# A two-helix minibinder against a dTTP/UTP pyrophosphatase

Our target is the dTTP/UTP pyrophosphatase of Sphingopyxis alaskensis: MPALVLASTSPRRRELLARIGVMPARIAAPEIDETPLKGELPRDYVVRLARGKALAVARAPDEVVLAGDTTVSVGRRILEKPADEPDLRRMLGLLSGRRHHVWSGVCVVGTDGKARVRAVDTIVAFKALSAAEIDAYVASGEGMGKAGGYAIQGRAEAFVRFLSGSHSNVVGLPLFETRALLSSVGIPLG

And here is the 65-residue binder we start from: DKELIKLYKNGYGEDESDFKEALEEFKEKVENGEEIEEDDQQDLRNTKEDMLDIKRKLEEAIAKQ

A model of the two together, with the target as the first chain:
Amino acid sequence: MPALVLASTSPRRRELLARIGVMPARIAAPEIDETPLKGELPRDYVVRLARGKALAVARAPDEVVLAGDTTVSVGRRILEKPADEPDLRRMLGLLSGRRHHVWSGVCVVGTDGKARVRAVDTIVAFKALSAAEIDAYVASGEGMGKAGGYAIQGRAEAFVRFLSGSHSNVVGLPLFETRALLSSVGIPLG
Amino acid sequence: DKELIKLYKNGYGEDESDFKEALEEFKEKVENGEEIEEDDQQDLRNTKEDMLDIKRKLEEAIAKQ
């Protein structure tokens, strides 16, 4: 049985894997340039980053590598992590009262060195947010450091009136696709 | 509510721009004889559906005025 390397320092991704009984043998912190390319679509962006992160890990012959990348988009516009509080407020305003997309790329590199990639889209619709609701969410600090300015695992789940797709994708790792990819490279699953 | 209508008008304009851009790129690929991939179709579908969703919300908000 190959040893699993998780190429992510995200505690959320480790927690998600634990839900399906997967414990990585080690954690790697791949360093890649995460700057979106000019005109890059959200799907292409997360696929490129997930693939890049997985391939950047120095892999032993008996290891398989899992990497992911997750972003938020409205139309073609990628919403990265907010730069500051005004940027966070701008993002919440963009998401208020409408649907948006959460994209993840997931990449597994098997012992054969071959990359296997999936792109996953989930639609999330927010209620219309009042100024008071935006102020409170900004004050909570939950949105800083998060793509799109929010974390579904916290207070922002109360804003979600509709979700079409994968809740785990919105958290940061689509477990349906991840489980299938891990199975394909010999990781046993429950 | 006038603030909600303003929000939806701005959002509709941005989504319409994204859809028109996606549509123009799609047409260019067809005209150039390029293969149309699933990514191209999904981009066009997503931008169109996002635009239509906020257009409906705008129309609903105006009707309640």

Let's look at the site. The target presents a surface rich in arginine, including R43, R76, R77, R98 and R99, alongside L41, H101, W103 and the acidic D44 and D121. The binder's first helix lies against target R76, R77 and the stretch from S96 to R98, while its second runs from target L41 and R43 past W103 and H101 to R99.

Every structure and every change in binding you will meet is computed, not measured. We compare each variant with the working design, the best one up to that point.

## E25→W

We begin in the first helix, where binder E25 forms a salt bridge with target R76. The predicted affinity of the E25→W variant, set against the starting design, comes out about even.

The tryptophan finds no lasting partner, and neighboring contacts rearrange. That salt bridge seems dispensable, perhaps because other binder acids also attend to R76. We keep E25.

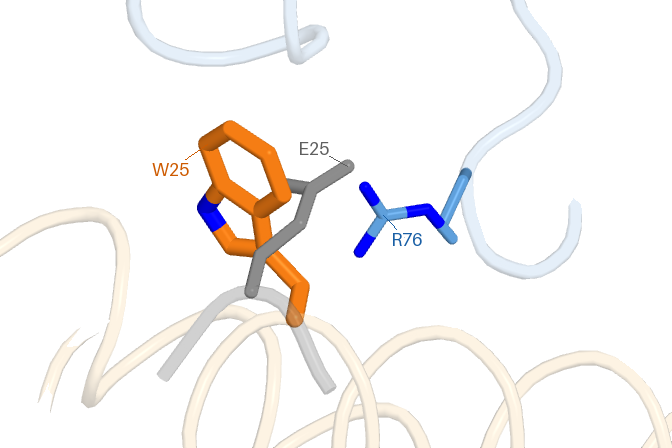
E25→W beside target R76, with the old side chain in gray, the new one in orange and the target in blue. The close-ups each come from a single predicted structure, whose polar contacts are dashed; the text follows the consensus of the predictions, so the two can differ.

## G11→H + D15→A

Binder G11 only grazes target R98, while D15 forms salt bridges with target R77 and R98. With G11→H + D15→A introduced, predicted affinity rises.

H11 rests against target L94 and R98 and hydrogen-bonds to the backbone of S96, whereas A15 gives up the salt bridges. Filling the space beside the glycine plausibly outweighs that loss, though we cannot separate the two replacements. This becomes the working design.

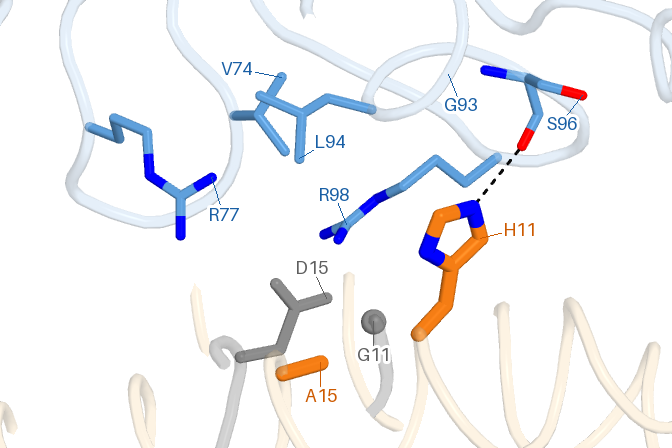
G11→H + D15→A among target V74, R77, G93, L94, S96 and R98.

## D18→G

Binder D18 lies against target R76. Under D18→G, the computed affinity hardly moves.

Glycine scarcely reaches R76, and the binder shifts: its H11 loses the bond to target S96, while its second helix gains contacts, including one with target D121. These changes may cancel. D18 stays.

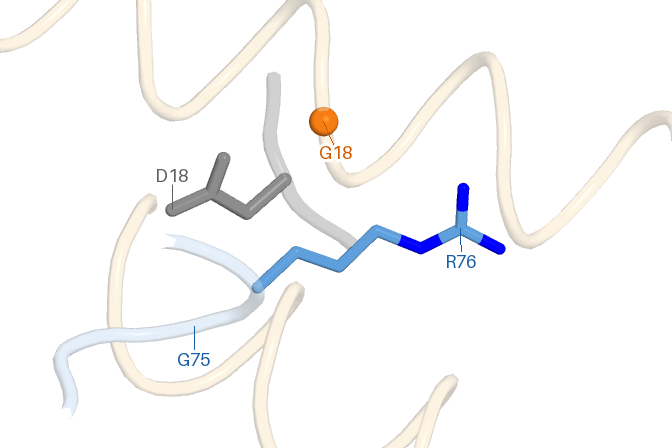
D18→G near target G75 and R76.

## D39→S

Now to the second helix, where binder D39 touches target L41 and D44, putting two negative charges close together. The modelled affinity of the D39→S variant comes out ahead of the working design.

Serine sits against target R43 and hydrogen-bonds to D44, and binder N46 regains a hydrogen bond to target D121. Here we have a single replacement and a likely explanation: a small hydroxyl turns a repelling neighbor into a partner. We carry S39 forward.

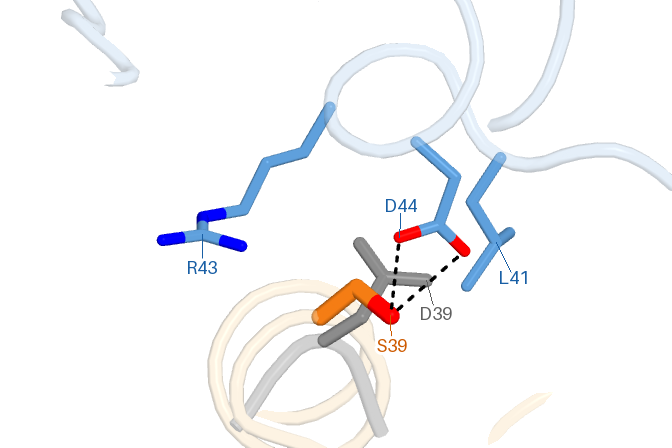
D39→S with target L41, R43 and D44.

## H11→Y + S39→A + D43→E

Binder H11 and S39 hydrogen-bond to target S96 and D44, respectively. Binder D43 touches target L41 and pairs with R76. With these replacements introduced, predicted affinity falls sharply.

Y11 bonds to the backbone of target G93 instead and leaves R98. A39 has no hydroxyl to offer target D44, while E43 keeps its salt bridge. The two forfeited hydrogen bonds are reasonable suspects, but neither is tested alone. We keep none of this.

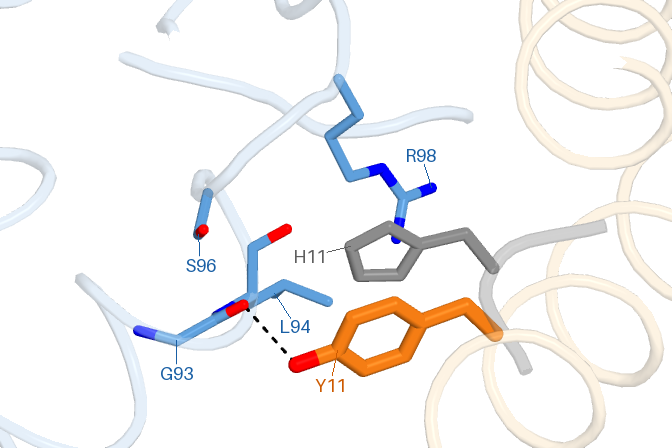
H11→Y near target G93, L94, S96 and R98.

## L4→Y + E14→R + D43→P

Binder L4 brushes target A128, E14 pairs with target R77, and D43 meets target L41 and R76. Under these replacements, the expected affinity moves far downward.

The binder now sits in a different pose, with P43 against target S96 and A128, R14 near the like-charged target R99, and Y4 without a stable contact. Proline tends to disrupt a helix, and an added arginine faces an already positive surface, so either could contribute. The working design stands.

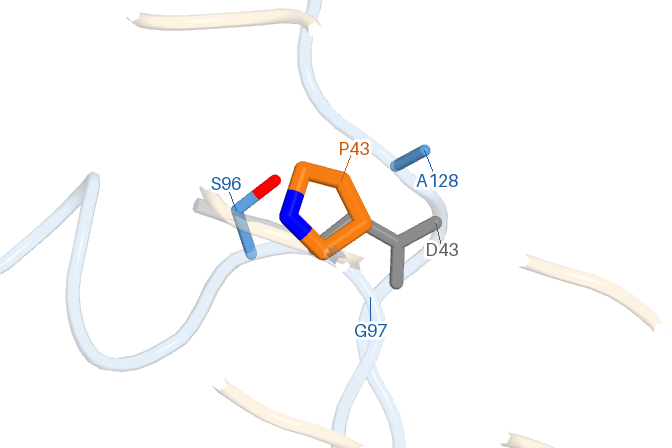
D43→P near target S96, G97 and A128, with the earlier binder superposed on the variant's pose.

## E14→Q + D18→Q + A22→M

Binder E14 and D18 both form salt bridges with target R77, and D18 and A22 lie against target R76. The predicted affinity of this variant comes out far behind.

No reliable pose emerges, so we have no new contacts to read. Removing both acids may matter where losing D18 alone did not, or methionine may crowd R76. We set the variant aside.

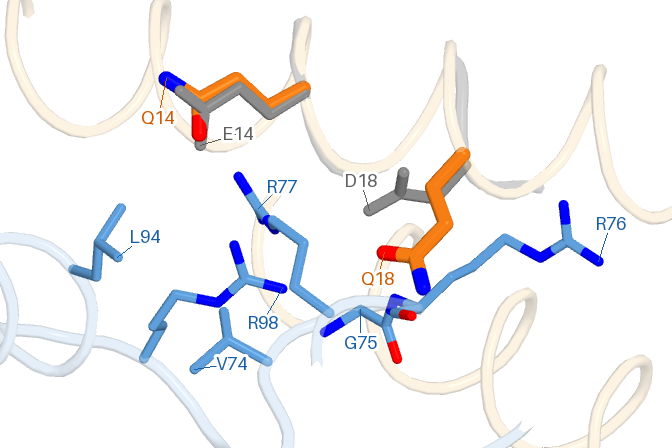
E14→Q + D18→Q, superposed on the earlier design's pose, with target V74, G75, R76, R77, L94 and R98.

## E25→T + E38→K

Binder E25 pairs with target R76, and E38 rests on target R43. With E25→T + E38→K introduced, computed affinity holds roughly steady.

T25 hardly reaches R76, echoing the tryptophan result. K38 still lies against R43 despite their shared charge, perhaps because a flexible lysine can turn its tip toward water. Neither replacement is kept.

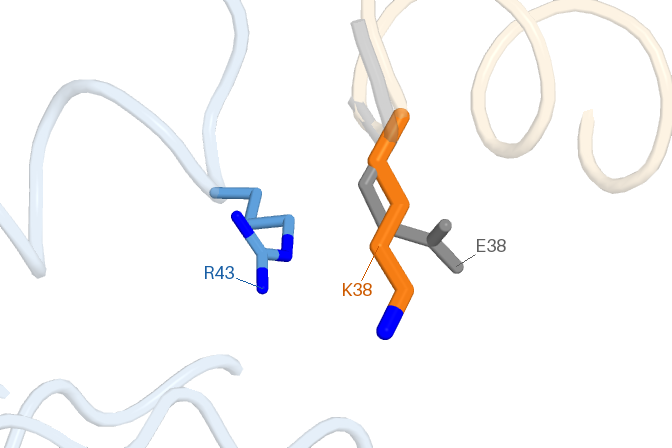
E38→K beside target R43.

## H11→N + D40→N + Q42→T

Binder H11 touches target L94 and R98 and bonds to the S96 backbone. Binder D40 skims target L41, and Q42 lies on target W103. Under these replacements, predicted affinity moves upward.

N11 keeps the S96 bond and the R98 contact, N40 stays marginal, and T42 still meets W103. Binder S39 also picks up target L41. Shorter side chains at 11 and 42 may seat the helices more snugly, but the contacts change too little to explain the gain. All three enter the working design.

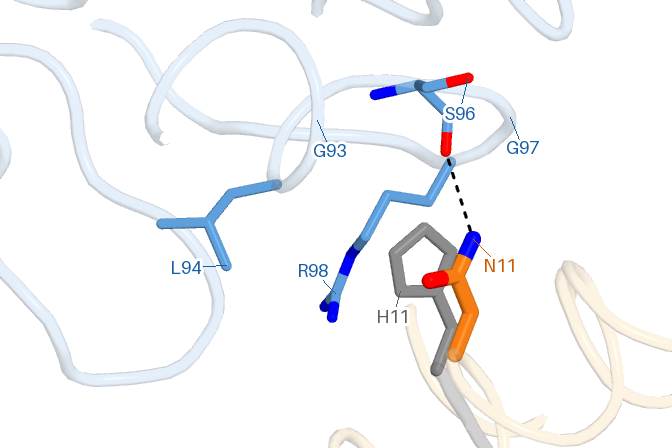
H11→N among target G93, L94, S96, G97 and R98.

## D53→N

Binder D53 lies against target R99. The modelled affinity of the D53→N variant comes out about level.

Asparagine makes the same contact, which suggests that this position does not need a charge. We keep D53.

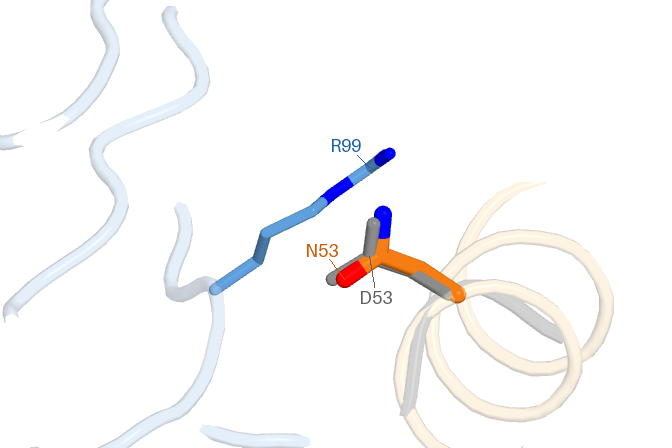
D53→N beside target R99.

## N11→S + T42→F + K57→S

Binder N11 bonds to the target's S96 backbone, T42 rests on target W103, and K57 just reaches target R161. With these replacements introduced, expected affinity drops steeply.

S11 loses the bond and only grazes target R98. F42 spreads across target H101 and W103, and S57 bonds to the backbone of target G97, but the first helix loses contacts with target G75, R76 and A128. Serine may be too short at 11, or phenylalanine may lever the binder aside. We retain none of them.

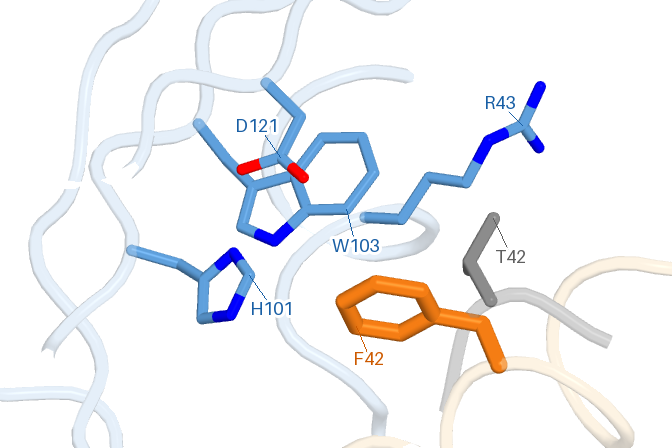
T42→F with target R43, H101, W103 and D121.

## Y8→W + N40→T + E49→A

Binder Y8 lies on target G97, while N40 and E49 make only glancing contact with target L41 and R99, respectively. Under these replacements, predicted affinity moves downward.

W8 trades that packing for a hydrogen bond to the G97 backbone, and T40 and A49 remain peripheral. Binder S39 and T47 lose hold of target L41 and R76. Tyrosine may fit the flat glycine surface better, though all three changes share the result. The working design is unchanged.

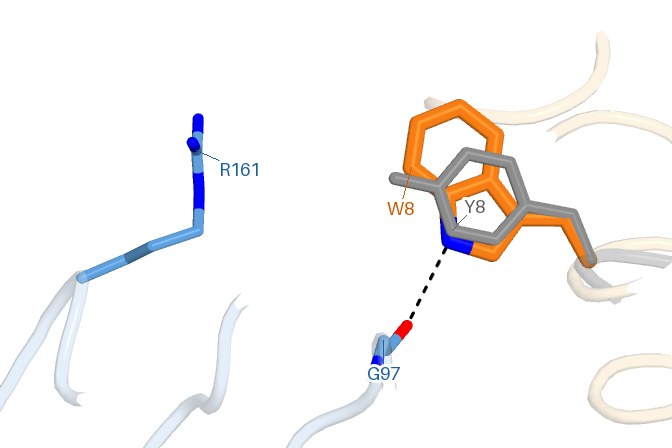
Y8→W near target G97 and R161.

## D43→L + I54→M

Binder D43 touches target L41 and pairs with R76, and I54 lies against target R98. The computed affinity of this variant comes out about even.

L43 loses the salt bridge but nestles against target L41, G75 and R76, while M54 keeps the R98 contact. Binder E14 and D18 gain salt bridges to R98 as well. Nonpolar packing and these new pairings may offset the loss. We stay with D43 and I54.

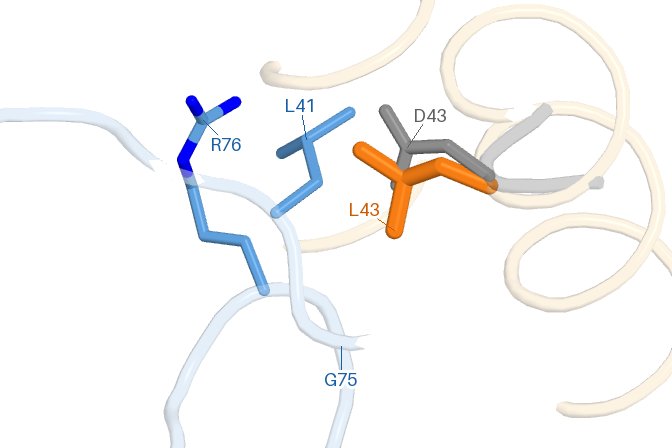
D43→L among target L41, G75 and R76.

## A22→V + E38→I + D50→N

Binder A22 and E38 rest on target R76 and R43, respectively. Binder D50 pairs with target R99 and hydrogen-bonds to H101. With these replacements introduced, predicted affinity falls a long way.

V22 and I38 keep their partners. N50 hydrogen-bonds to R99 and H101 but cannot form a salt bridge, and other binder contacts around target G75 and R76 disappear. The missing charge is a plausible cause, as is extra bulk at 22. We discard the variant.

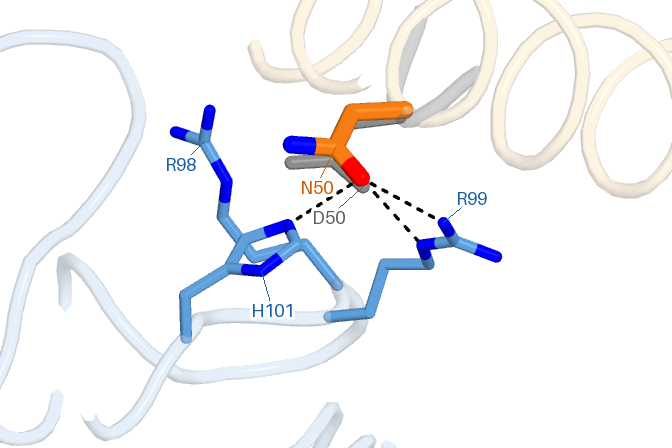
D50→N with target R98, R99 and H101.

## Y8→V + D43→N + E49→D

Binder Y8 covers target G97, D43 meets target L41 and R76, and E49 brushes target R99. Under these replacements, modelled affinity moves downward.

V8 makes no lasting contact, and D49 stays marginal. N43 keeps L41 but loses the salt bridge without gaining leucine's broader packing. Losses at either 8 or 43 could account for the decline. We keep the working design.

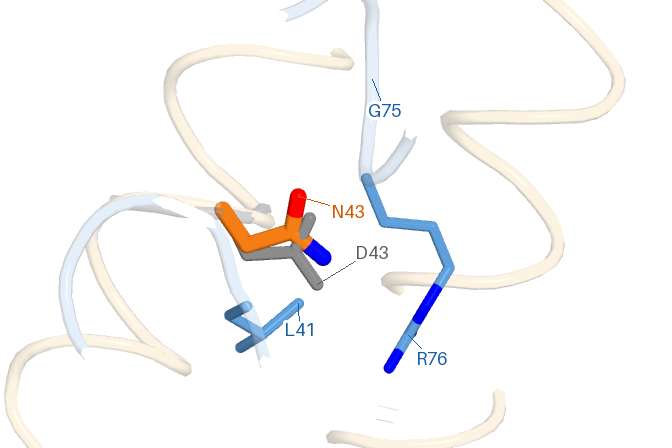
D43→N near target L41, G75 and R76.

## What this target wants

Our best design carries G11→N + D15→A + D39→S + D40→N + Q42→T. It is predicted to bind far better than the start, with a confidently modelled interface: DKELIKLYKNNYGEAESDFKEALEEFKEKVENGEEIEESNQTDLRNTKEDMLDIKRKLEEAIAKQ

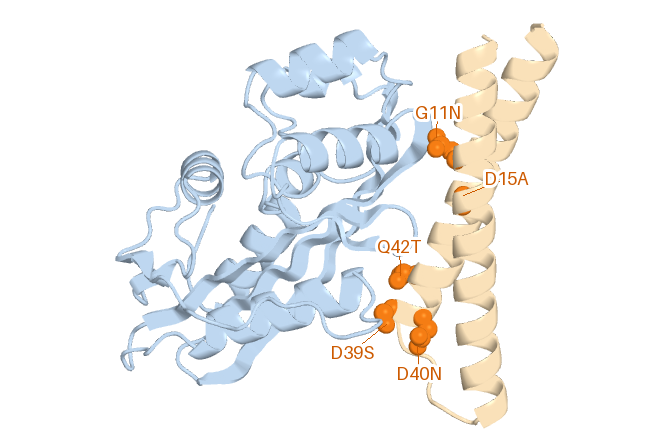
The whole final complex, with the target in pale blue, the binder in pale orange and side chains that differ from the start as orange spheres.

So what do the predictions favor? In the binder's first helix, they favor L7 and Y8 lying over target S96 and G97, and asparagine or histidine at 11, each able to bond to the S96 backbone and touch R98. Alanine suits 22, beside target R76.

In the second helix, the clearest preference is a small hydroxyl at binder 39, facing target D44. Binder T42 meets target W103, N46 bonds to target H101 and D121, D50 joins target R99 and H101, and I54 rests on target R98. At binder 43, aspartate pairs with target R76, though leucine is tolerated alongside M54. Binder 25 and 53 can each give up their charge.

The predictions argue against an acid facing target D44. More tentatively, since these changes came in groups, they discourage removing the charge at binder 50 or at 14 and 18 together, adding bulk at 22 or 42, replacing Y8, and putting arginine at 14 or proline at 43. Even on this arginine-rich surface, the favored design has fewer acids than the start, so where a charge sits appears to matter more than how much charge the binder carries.